# Designing an antibody Fv against a Sporosarcina DUF4351 domain-containing protein

Target sequence: MTLADQWREEGLQKGIEKGKQIGKEEALAEVAANQLTERFGKLPVDIKDAIMRADSIALGLLLSNIFRYESVEDVWKYIQ

Starting Fv, numbered sequentially along each chain: VH: QVQLVQSGAEVKKPGASVKVSCKASGYTLTIPGITWVRQAPGQGLEWMGWIFSIIGLTNYAQRLQGRVTMTTDTSTSTAYMELRSLRSDDTAVYYCARITLDEEKGYVPKFGPWGQGTLVTVSS VL: DIQMTQSPSSLSASVGDRVTITCRASQSIRNKLNWYQQKPGKAPKLLISAASSLQSGVPSRFSGSGSGTDFTLTISSLQPDDFATYYCQQYYHFGHTFGQGTKLEIK

Co-folded model of the target and the binder:
């Protein structure tokens, strides 16, 4: 419920503003992993690896829907 | 069926701004992602930027940084692209396209439908 | 900045020919590449995403392959409807750059 406030204060905007193009993707992937960990606990290794390799579209859509997840496994809708 | 309908053609002078709209119709759910692409006469496609409005995330082509703003209005299912400080080489057809996932193809991206294009002519 | 280089820039072929168009990325984009078809006065039409995933309604004579930096679009038996300009686009990185295009003309 407070994810949007955390995104504004802690990570997403700051990471995006500071990064060069590749750095923005790595920062966004790290924000996604951190948000999922905060909500669901330690991530399975396969999910963490997939997030870190995800493309810009997958990360954008994954994060746009994070409030709807019932479990960390819901990320598989956006990444393979 | 979702369709994207763009605003009409515009003629502008150098230094002015243009704001092109892109309205989703026939299917009124959220616009999760929109990309904007332009094409100068006789030239190839140039990516301008994308927006994921729900999370407030935008990314613009580096050569347009500082001159372009992309927004959405979810109440009207409309995306906007504003380009400021227009130059003659901004003359192009401007397209919007919806970004979604194609769940039938293992969650690969689907870029479309596309708007019909908006011609912006910048001349003195 | 990821540069996408298409080859050839133009090509003439006959109905029934096998046609191959290539696209090279300046650094790895994994398999995150789109192919588009565009006809004059029309918006681009997505043919293939994820390098090889054929979009719904696209004829099976179109196929895509490659990963990393080198990608290929193939039309196995050219039809009259296939004369158009073709573009690749990467979406792995935040800047979704296009190749310069390949114009496919009737011989």
């Amino acid at each position: 419920m407070t994810l949007a406030d955390q995104w504004r204060e802690e990570g997403l905007q700051k990471g995006i503003e500071k990064g060069k193009q590749i750095g923005k993707e790595e920062a966004l992937a790290e924000v996604a992993a951190n948000q999922l960990t905060e909500r669901f606990g330690k991530l399975p290794v396969d999910i963490k690896d997939a997030i870190m390799r995800a493309d810009s579209i997958a990360l954008g859509l994954l994060l746009s829907n994070i409030f709807r997840y019932e479990s960390v496994e819901d990320v598989w809708k956006y990444i393979q | 069926q979702v369709q994207l309908v763009q605003s009409g053609a515009e003629v502008k002078k150098p230094g002015a701004s243009v704001k092109v709209s892109c309205k989703a119709s026939g299917y009124t759910l959220t616009i999760p992602g929109i990309t904007w692409v332009r094409q100068a006469p006789g030239q190839g496609l140039e990516w301008m930027g994308w927006i994921f409005s729900i999370i407030g995330l935008t990314n613009y082509a580096q050569r347009l940084q500082g001159r372009v703003t992309m927004t959405t209005d979810t109440s009207t299912s409309t995306a906007y692209m504003e380009l400021r400080s227009l130059r003659s080489d901004d003359t192009a057809v401007y397209y919007c396209a919806r970004i979604t996932l194609d769940e039938e193809k293992g969650y690969v991206p689907k870029f479309g439908p596309w708007g019909q294009g908006t011609l912006v002519t910048v001349s003195s | 900045d990821i540069q996408m280089t298409q080859s050839p820039s133009s090509l003439s072929a006959s109905v029934g020919d096998r046609v191959t168009i290539t696209c090279r990325a300046s650094q790895s984009i994994r398999n995150k590449l789109n192919w588009y078809q565009q006809k004059p006065g029309k918006a681009p039409k997505l043919l293939i995403s994820a390098a090889s995933s054929l979009q719904s309604g696209v004829p099976s004579r179109f196929s895509g392959s490659g990963s990393g930096t080198d990608f290929t679009l193939t039309i196995s038996s050219l039809q009259p409807d296939d004369f158009a300009t073709y573009y690749c686009q990467q979406y792995y990185h935040f800047g979704h750059t296009f190749g310069q295009g390949t114009k496919l003309e009737i011989k």

Every structure and effect here came from computational prediction, and none was confirmed by experiment.

## CDR-H2 and its partner loops

For heavy-chain L57G with light-chain Y91N, the predicted outcome was a large loss of affinity. In the starting design, the first baseline, heavy-chain L57 rested against target L28. Light-chain Y91 lay against target D55 and I57 and made a backbone hydrogen bond with target S56. The variant could not be placed reliably. Both mutations removed nonpolar surface, so either could have been responsible.

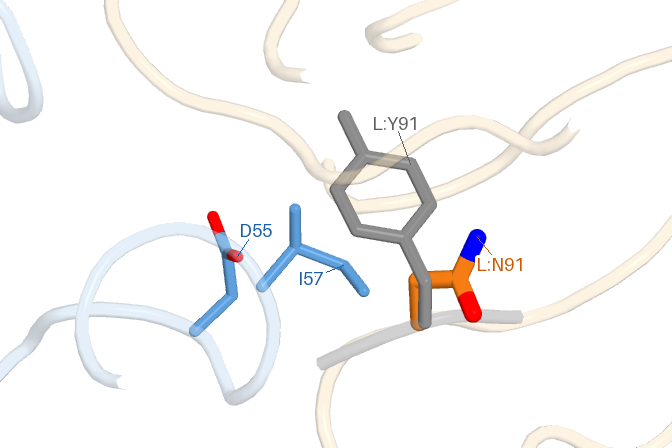
Light-chain Y91N laid onto the earlier pose near target D55 and I57, with the old side chain gray, the new one orange and target residues blue. The close-ups each come from a single predicted structure, whose polar contacts are dashed; some don't hold up in repeat predictions, and the text doesn't count them.

The thing to know about heavy-chain F52Q with Y107W is that the pair greatly weakened the predicted interaction. F52 in CDR-H2 had covered target I57, G60 and L61, while Y107 in CDR-H3 leaned on target K77. No dependable pose emerged. A polar amide may have suited that greasy patch poorly, or tryptophan may have been too bulky.

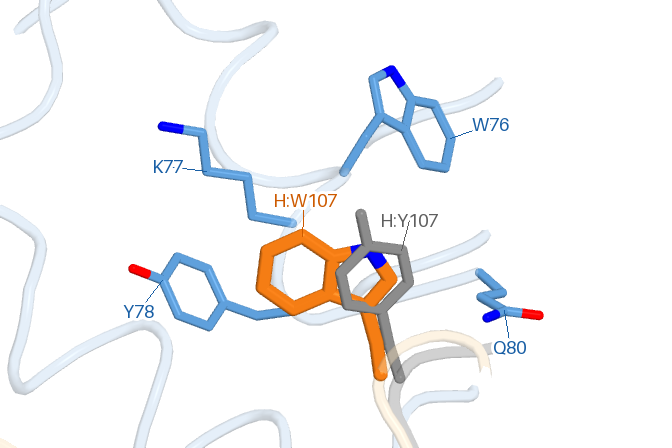
Heavy-chain Y107W with target W76, K77, Y78 and Q80.

With heavy-chain F52G and Y107R, the Fv was predicted to bind about as well as the baseline. G52 only grazed target S64, and heavy-chain L57 lost target L28, but heavy-chain W50 picked up target G60. R107 spread along target W76 through I79, hydrogen-bonding to the backbone of W76 and I79. These gains may have offset the missing ring. The baseline stayed.

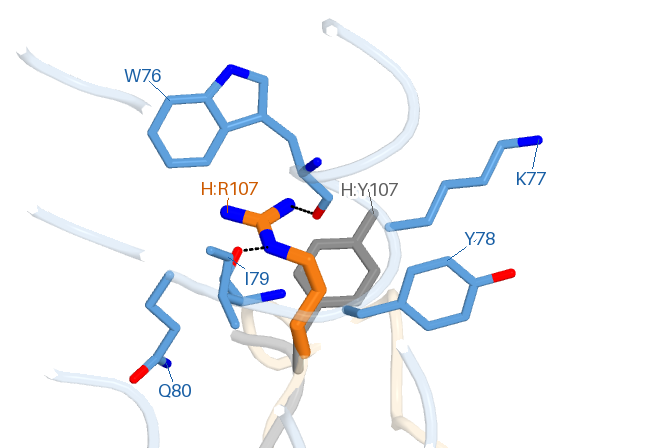
Heavy-chain Y107R with target W76, K77, Y78, I79 and Q80.

## The light-chain loops around target R53 to I57

Heavy-chain I54L with light-chain H96N gave a predicted loss of affinity. I54 had touched target S64, while H96 in CDR-L3 had hydrogen-bonded to target S56 and contacted target I57. The variant's position was uncertain. Leucine branches differently from isoleucine, and asparagine is shorter than histidine, so either might have spoiled the fit.

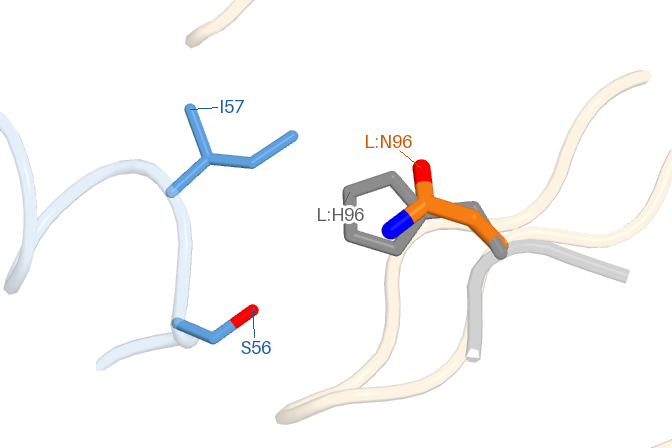
Light-chain H96N with target S56 and I57.

Light-chain R30F with G95H weakened the modelled interaction. R30 in CDR-L1 had sat against target R53 despite their shared positive charge, and G95 had no consistent target contact. There was no reliable pose to inspect. Any relief from repulsion may have been outweighed by losing the arginine's contact, or by restricting CDR-L3 where it had a flexible glycine.

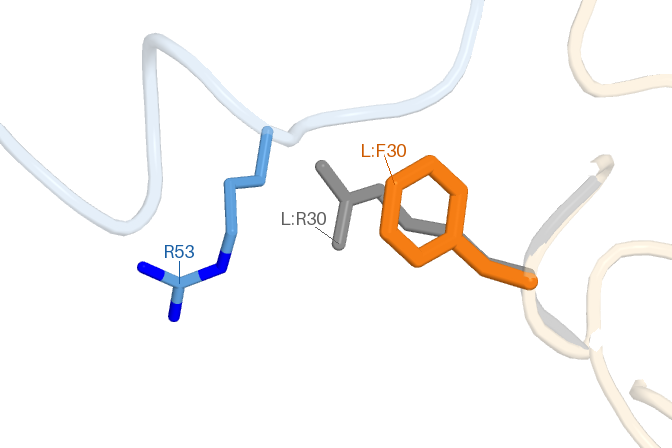
Light-chain R30F laid onto the earlier pose near target R53.

## CDR-H3, CDR-H1 and the target's C-terminal region

Heavy-chain Y107G left the Fv binding no differently in the prediction. Where tyrosine had leaned on target K77, glycine only skimmed target D55 and K77 through Q80. The ring apparently contributed little in this setting, and the baseline was unchanged.

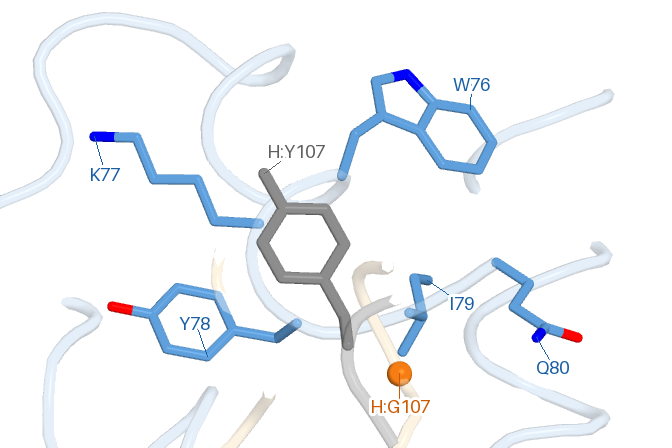
Heavy-chain Y107G with target W76, K77, Y78, I79 and Q80.

For heavy-chain L101F, the predicted result was lower affinity. L101 in CDR-H3 had nestled against target L61 and Y78, whereas the phenylalanine variant had no trustworthy placement. Both side chains are hydrophobic, so the larger, rigid ring probably fitted the available space less well.

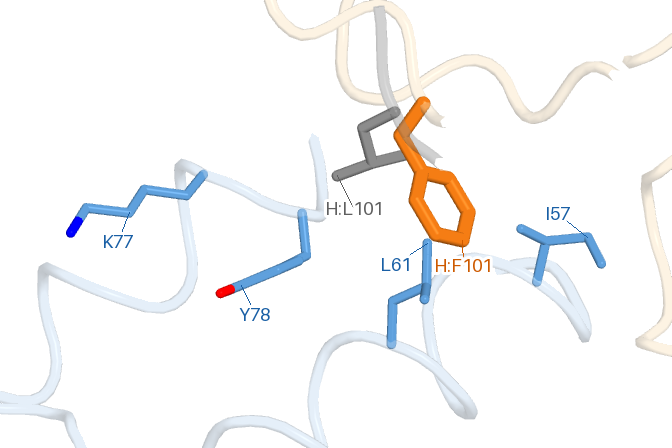
Heavy-chain L101F laid onto the earlier pose near target I57, L61, K77 and Y78.

Heavy-chain L29S with L101P strengthened the predicted interaction and became the baseline. L29 in CDR-H1 had lacked a regular target contact, but S29 formed a backbone hydrogen bond with target R68, and heavy-chain I31 gained one with target N65. P101 preserved the contacts with target L61 and Y78. Serine may have let CDR-H1 settle closer, and proline may have stiffened CDR-H3, but neither was tested alone.

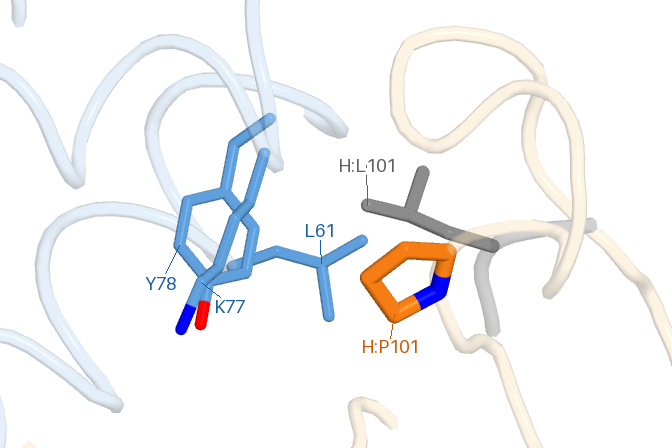
Heavy-chain L101P with target L61, K77 and Y78.

## Hydrophobic contacts in CDR-H2 and CDR-H3

Heavy-chain L57K made the Fv bind far worse in the prediction. The leucine had met target L28, and with lysine the complex no longer took a dependable pose. The likely problem was a charged group at a nonpolar contact, with the positive charge of nearby target K24 perhaps adding to it.

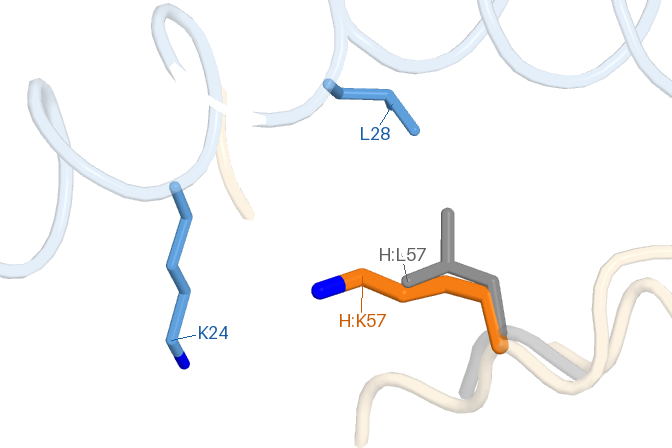
Heavy-chain L57K laid onto the earlier pose near target K24 and L28.

For heavy-chain S29Y with I99Y, the computed outcome was a loss of affinity. Y29 retained the backbone hydrogen bond with target R68 and added side-chain packing there. Y99 in CDR-H3 touched target I57, as isoleucine had. These contacts did not explain the loss, though either ring might have strained its loop.

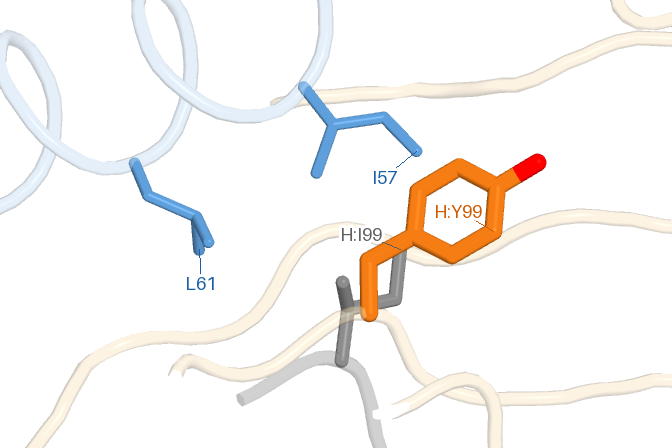
Heavy-chain I99Y with target I57 and L61.

Together, heavy-chain I55T and L57K sharply weakened the modelled interaction. I55 had lain against target L63 and L57 against target L28, so both mutations put polar groups at hydrophobic contacts. The pose became uncertain. Since L57K alone had already caused a large loss, this said little about threonine.

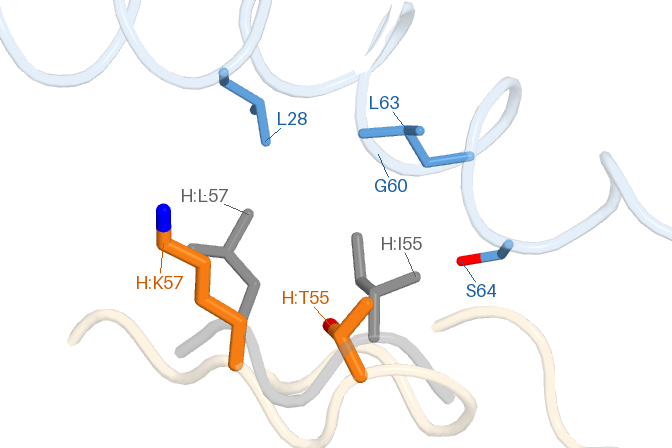
Heavy-chain I55T and L57K laid onto the earlier pose near target L28, G60, L63 and S64.

## CDR-L3 and the tip of CDR-H3

With light-chain Y92G, the Fv was predicted to bind better, and this mutation joined the baseline. Y92 had contacted target D55 and S56 in the starting design, but by this stage it only brushed target E25, as did the glycine. No new contact accounted for the gain. Shedding an underused ring may have helped CDR-L3 settle.

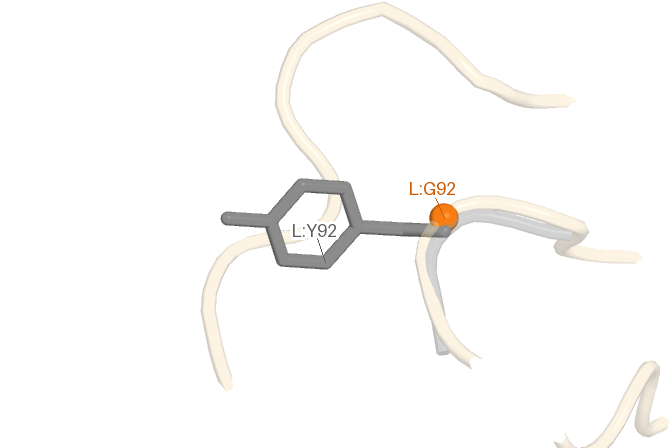
Light-chain Y92G with the old binder laid onto the new pose and no target residue near enough to draw.

Heavy-chain S29F with Y107N brought a large predicted loss of affinity. F29 lost the backbone hydrogen bond with target R68, and heavy-chain I31 lost its bond with target N65. In this baseline, Y107 had contacted target I79 and Q80 and hydrogen-bonded to Q80. N107 touched target Y78 through Q80 and bonded backbone to backbone with target K77. The loosened CDR-H1 seemed the likelier cause, although the mutations were not separated.

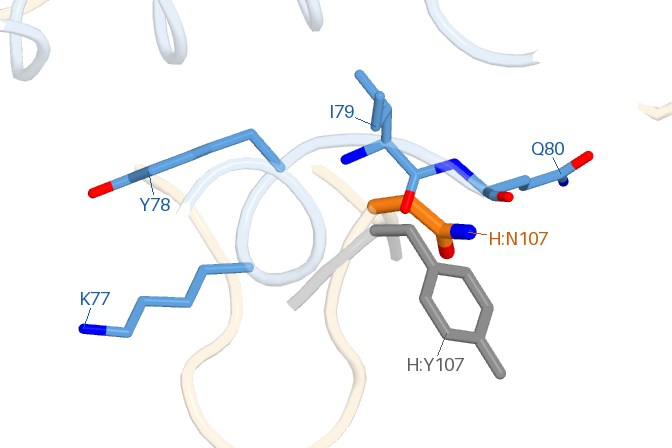
Heavy-chain Y107N with target K77, Y78, I79 and Q80.

The main point about heavy-chain Y107G with light-chain H96L is that they strengthened the predicted interaction, so both were carried forward. G107 gave up the tyrosine's contacts and only skimmed target K77 through Q80, while neighboring heavy-chain G106 gained a backbone hydrogen bond with Q80. L96 contacted target I57, as histidine had, and heavy-chain W50 joined it there. Light-chain F94 switched its backbone hydrogen bond from target E25 to S56.

Leucine plausibly suited the nonpolar surroundings of target I57 better than histidine. Y107G alone had been neutral, which also pointed toward H96L, but that comparison used an earlier baseline and could not settle the credit.

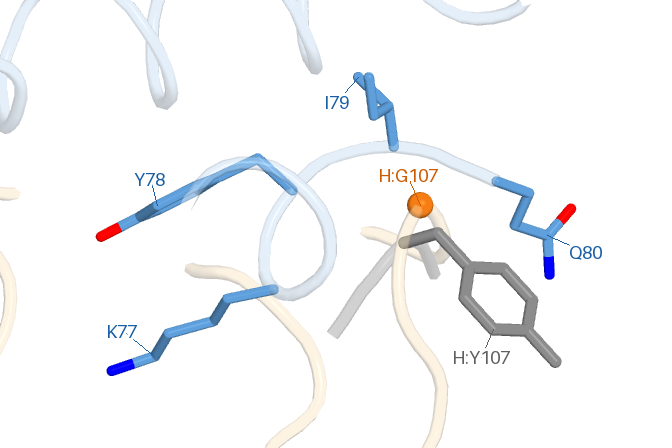
Heavy-chain Y107G with target K77, Y78, I79 and Q80.

## Along the target helix from I57 to R68

Heavy-chain G33Y made the Fv bind much worse in the model. G33 in CDR-H1 had only grazed target L61, whereas tyrosine pressed against target L61 and S64. Heavy-chain I54 and I55 also gained target S64, and heavy-chain L57 reached target Q13. However, heavy-chain S29 lost its hydrogen bond with target R68, and I31 in the same loop lost both target N65 and R68. The ring probably wedged CDR-H1 away from the helix, costing more than the new packing returned.

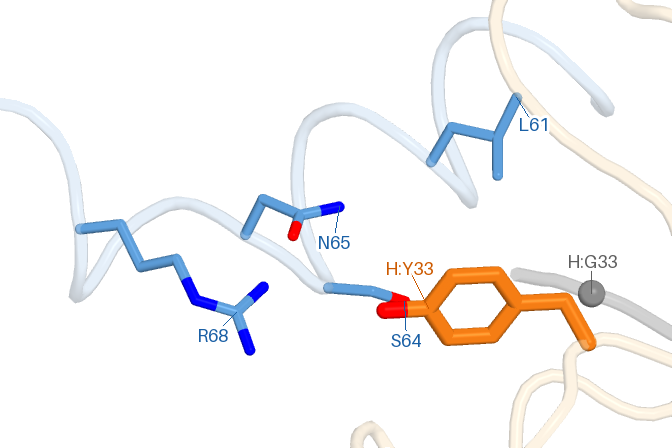
Heavy-chain G33Y with target L61, S64, N65 and R68.

For heavy-chain I99F with P101Y, the prediction was a large drop in affinity. F99 still touched target I57, but Y101 contacted target K77 and Y78 where proline had contacted L61 and Y78. The backbone hydrogen bond of light-chain F94 moved from target S56 back to E25. Crowding was a plausible cause, consistent with the earlier losses in variants carrying aromatics at either position.

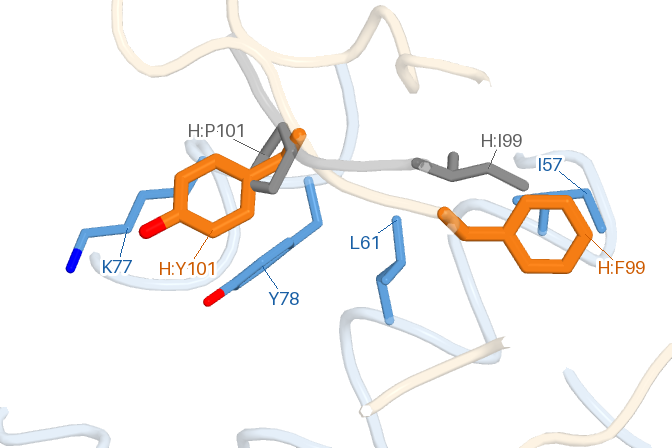
Heavy-chain P101Y and I99F with target I57, L61, K77 and Y78.

Heavy-chain I31L with light-chain Y91I greatly weakened the computed interaction. I31 had made a backbone hydrogen bond with target N65 and rested against target R68. L31 held no consistent contact, and heavy-chain S29 lost its bond with R68 too. I91 only brushed target D55 and I57, which tyrosine had covered. Light-chain R30 lost a hydrogen bond to the backbone of target R53, and light-chain K32 lost its packing against D55.

Heavy-chain W50 gained target S56, and heavy-chain I99 and P109 gained target L61, evidently without making up the difference. Contacts loosened around both mutations, so neither could be singled out.

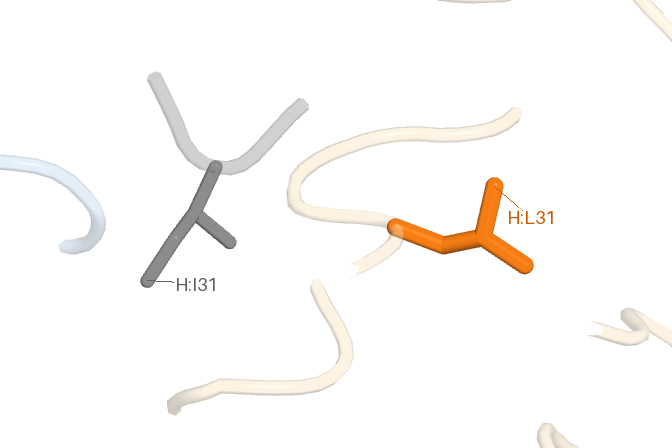
Heavy-chain I31L with the old binder laid onto the new pose and no target residue near enough to draw.

## The resulting interface

The best design combined heavy-chain L29S, L101P and Y107G with light-chain Y92G and H96L. It was predicted to bind far better than the starting Fv, with a confidently modelled interface.

Final sequence: VH: QVQLVQSGAEVKKPGASVKVSCKASGYTSTIPGITWVRQAPGQGLEWMGWIFSIIGLTNYAQRLQGRVTMTTDTSTSTAYMELRSLRSDDTAVYYCARITPDEEKGGVPKFGPWGQGTLVTVSS VL: DIQMTQSPSSLSASVGDRVTITCRASQSIRNKLNWYQQKPGKAPKLLISAASSLQSGVPSRFSGSGSGTDFTLTISSLQPDDFATYYCQQYGHFGLTFGQGTKLEIK

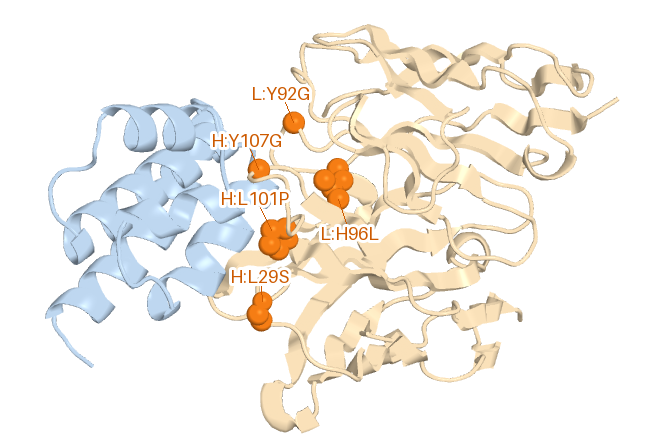
The whole final complex, with the target pale blue, the binder pale orange and side chains that differ from the start as orange spheres.

The predictions favored a hydrophobic center around target I57, supplied by heavy-chain W50, F52, I99, P109 and F111 and light-chain Y91 and L96. Compact nonpolar side chains suited heavy-chain 99 and 101, the latter against target L61 and Y78. Heavy-chain F52 also covered target G60 and L61, though glycine was tolerated there alongside Y107R. A neighboring nonpolar surface paired heavy-chain L57 and light-chain F94 with target I16 and L28, and heavy-chain I55 with target L63.

At the edges, the predictions favored backbone hydrogen bonds: heavy-chain S29 and I31 with target R68 and N65, heavy-chain G106 with target Q80, and light-chain H93 and F94 with target S56. Positive side chains served at light-chain K32, in a salt bridge with target D55, and light-chain R30, bonded to the backbone of target R53. Glycine suited heavy-chain 33 and light-chain 92, and was enough at heavy-chain 107.

The clearest things to avoid were lysine at heavy-chain 57 and aromatic bulk at heavy-chain 33 or 101. Aromatics at heavy-chain 29 or 99 and replacements for light-chain Y91 also accompanied predicted losses, but only in paired mutations. Overall, the predictions favored snug hydrophobic packing, with side chains small enough to let the loop backbones reach the target.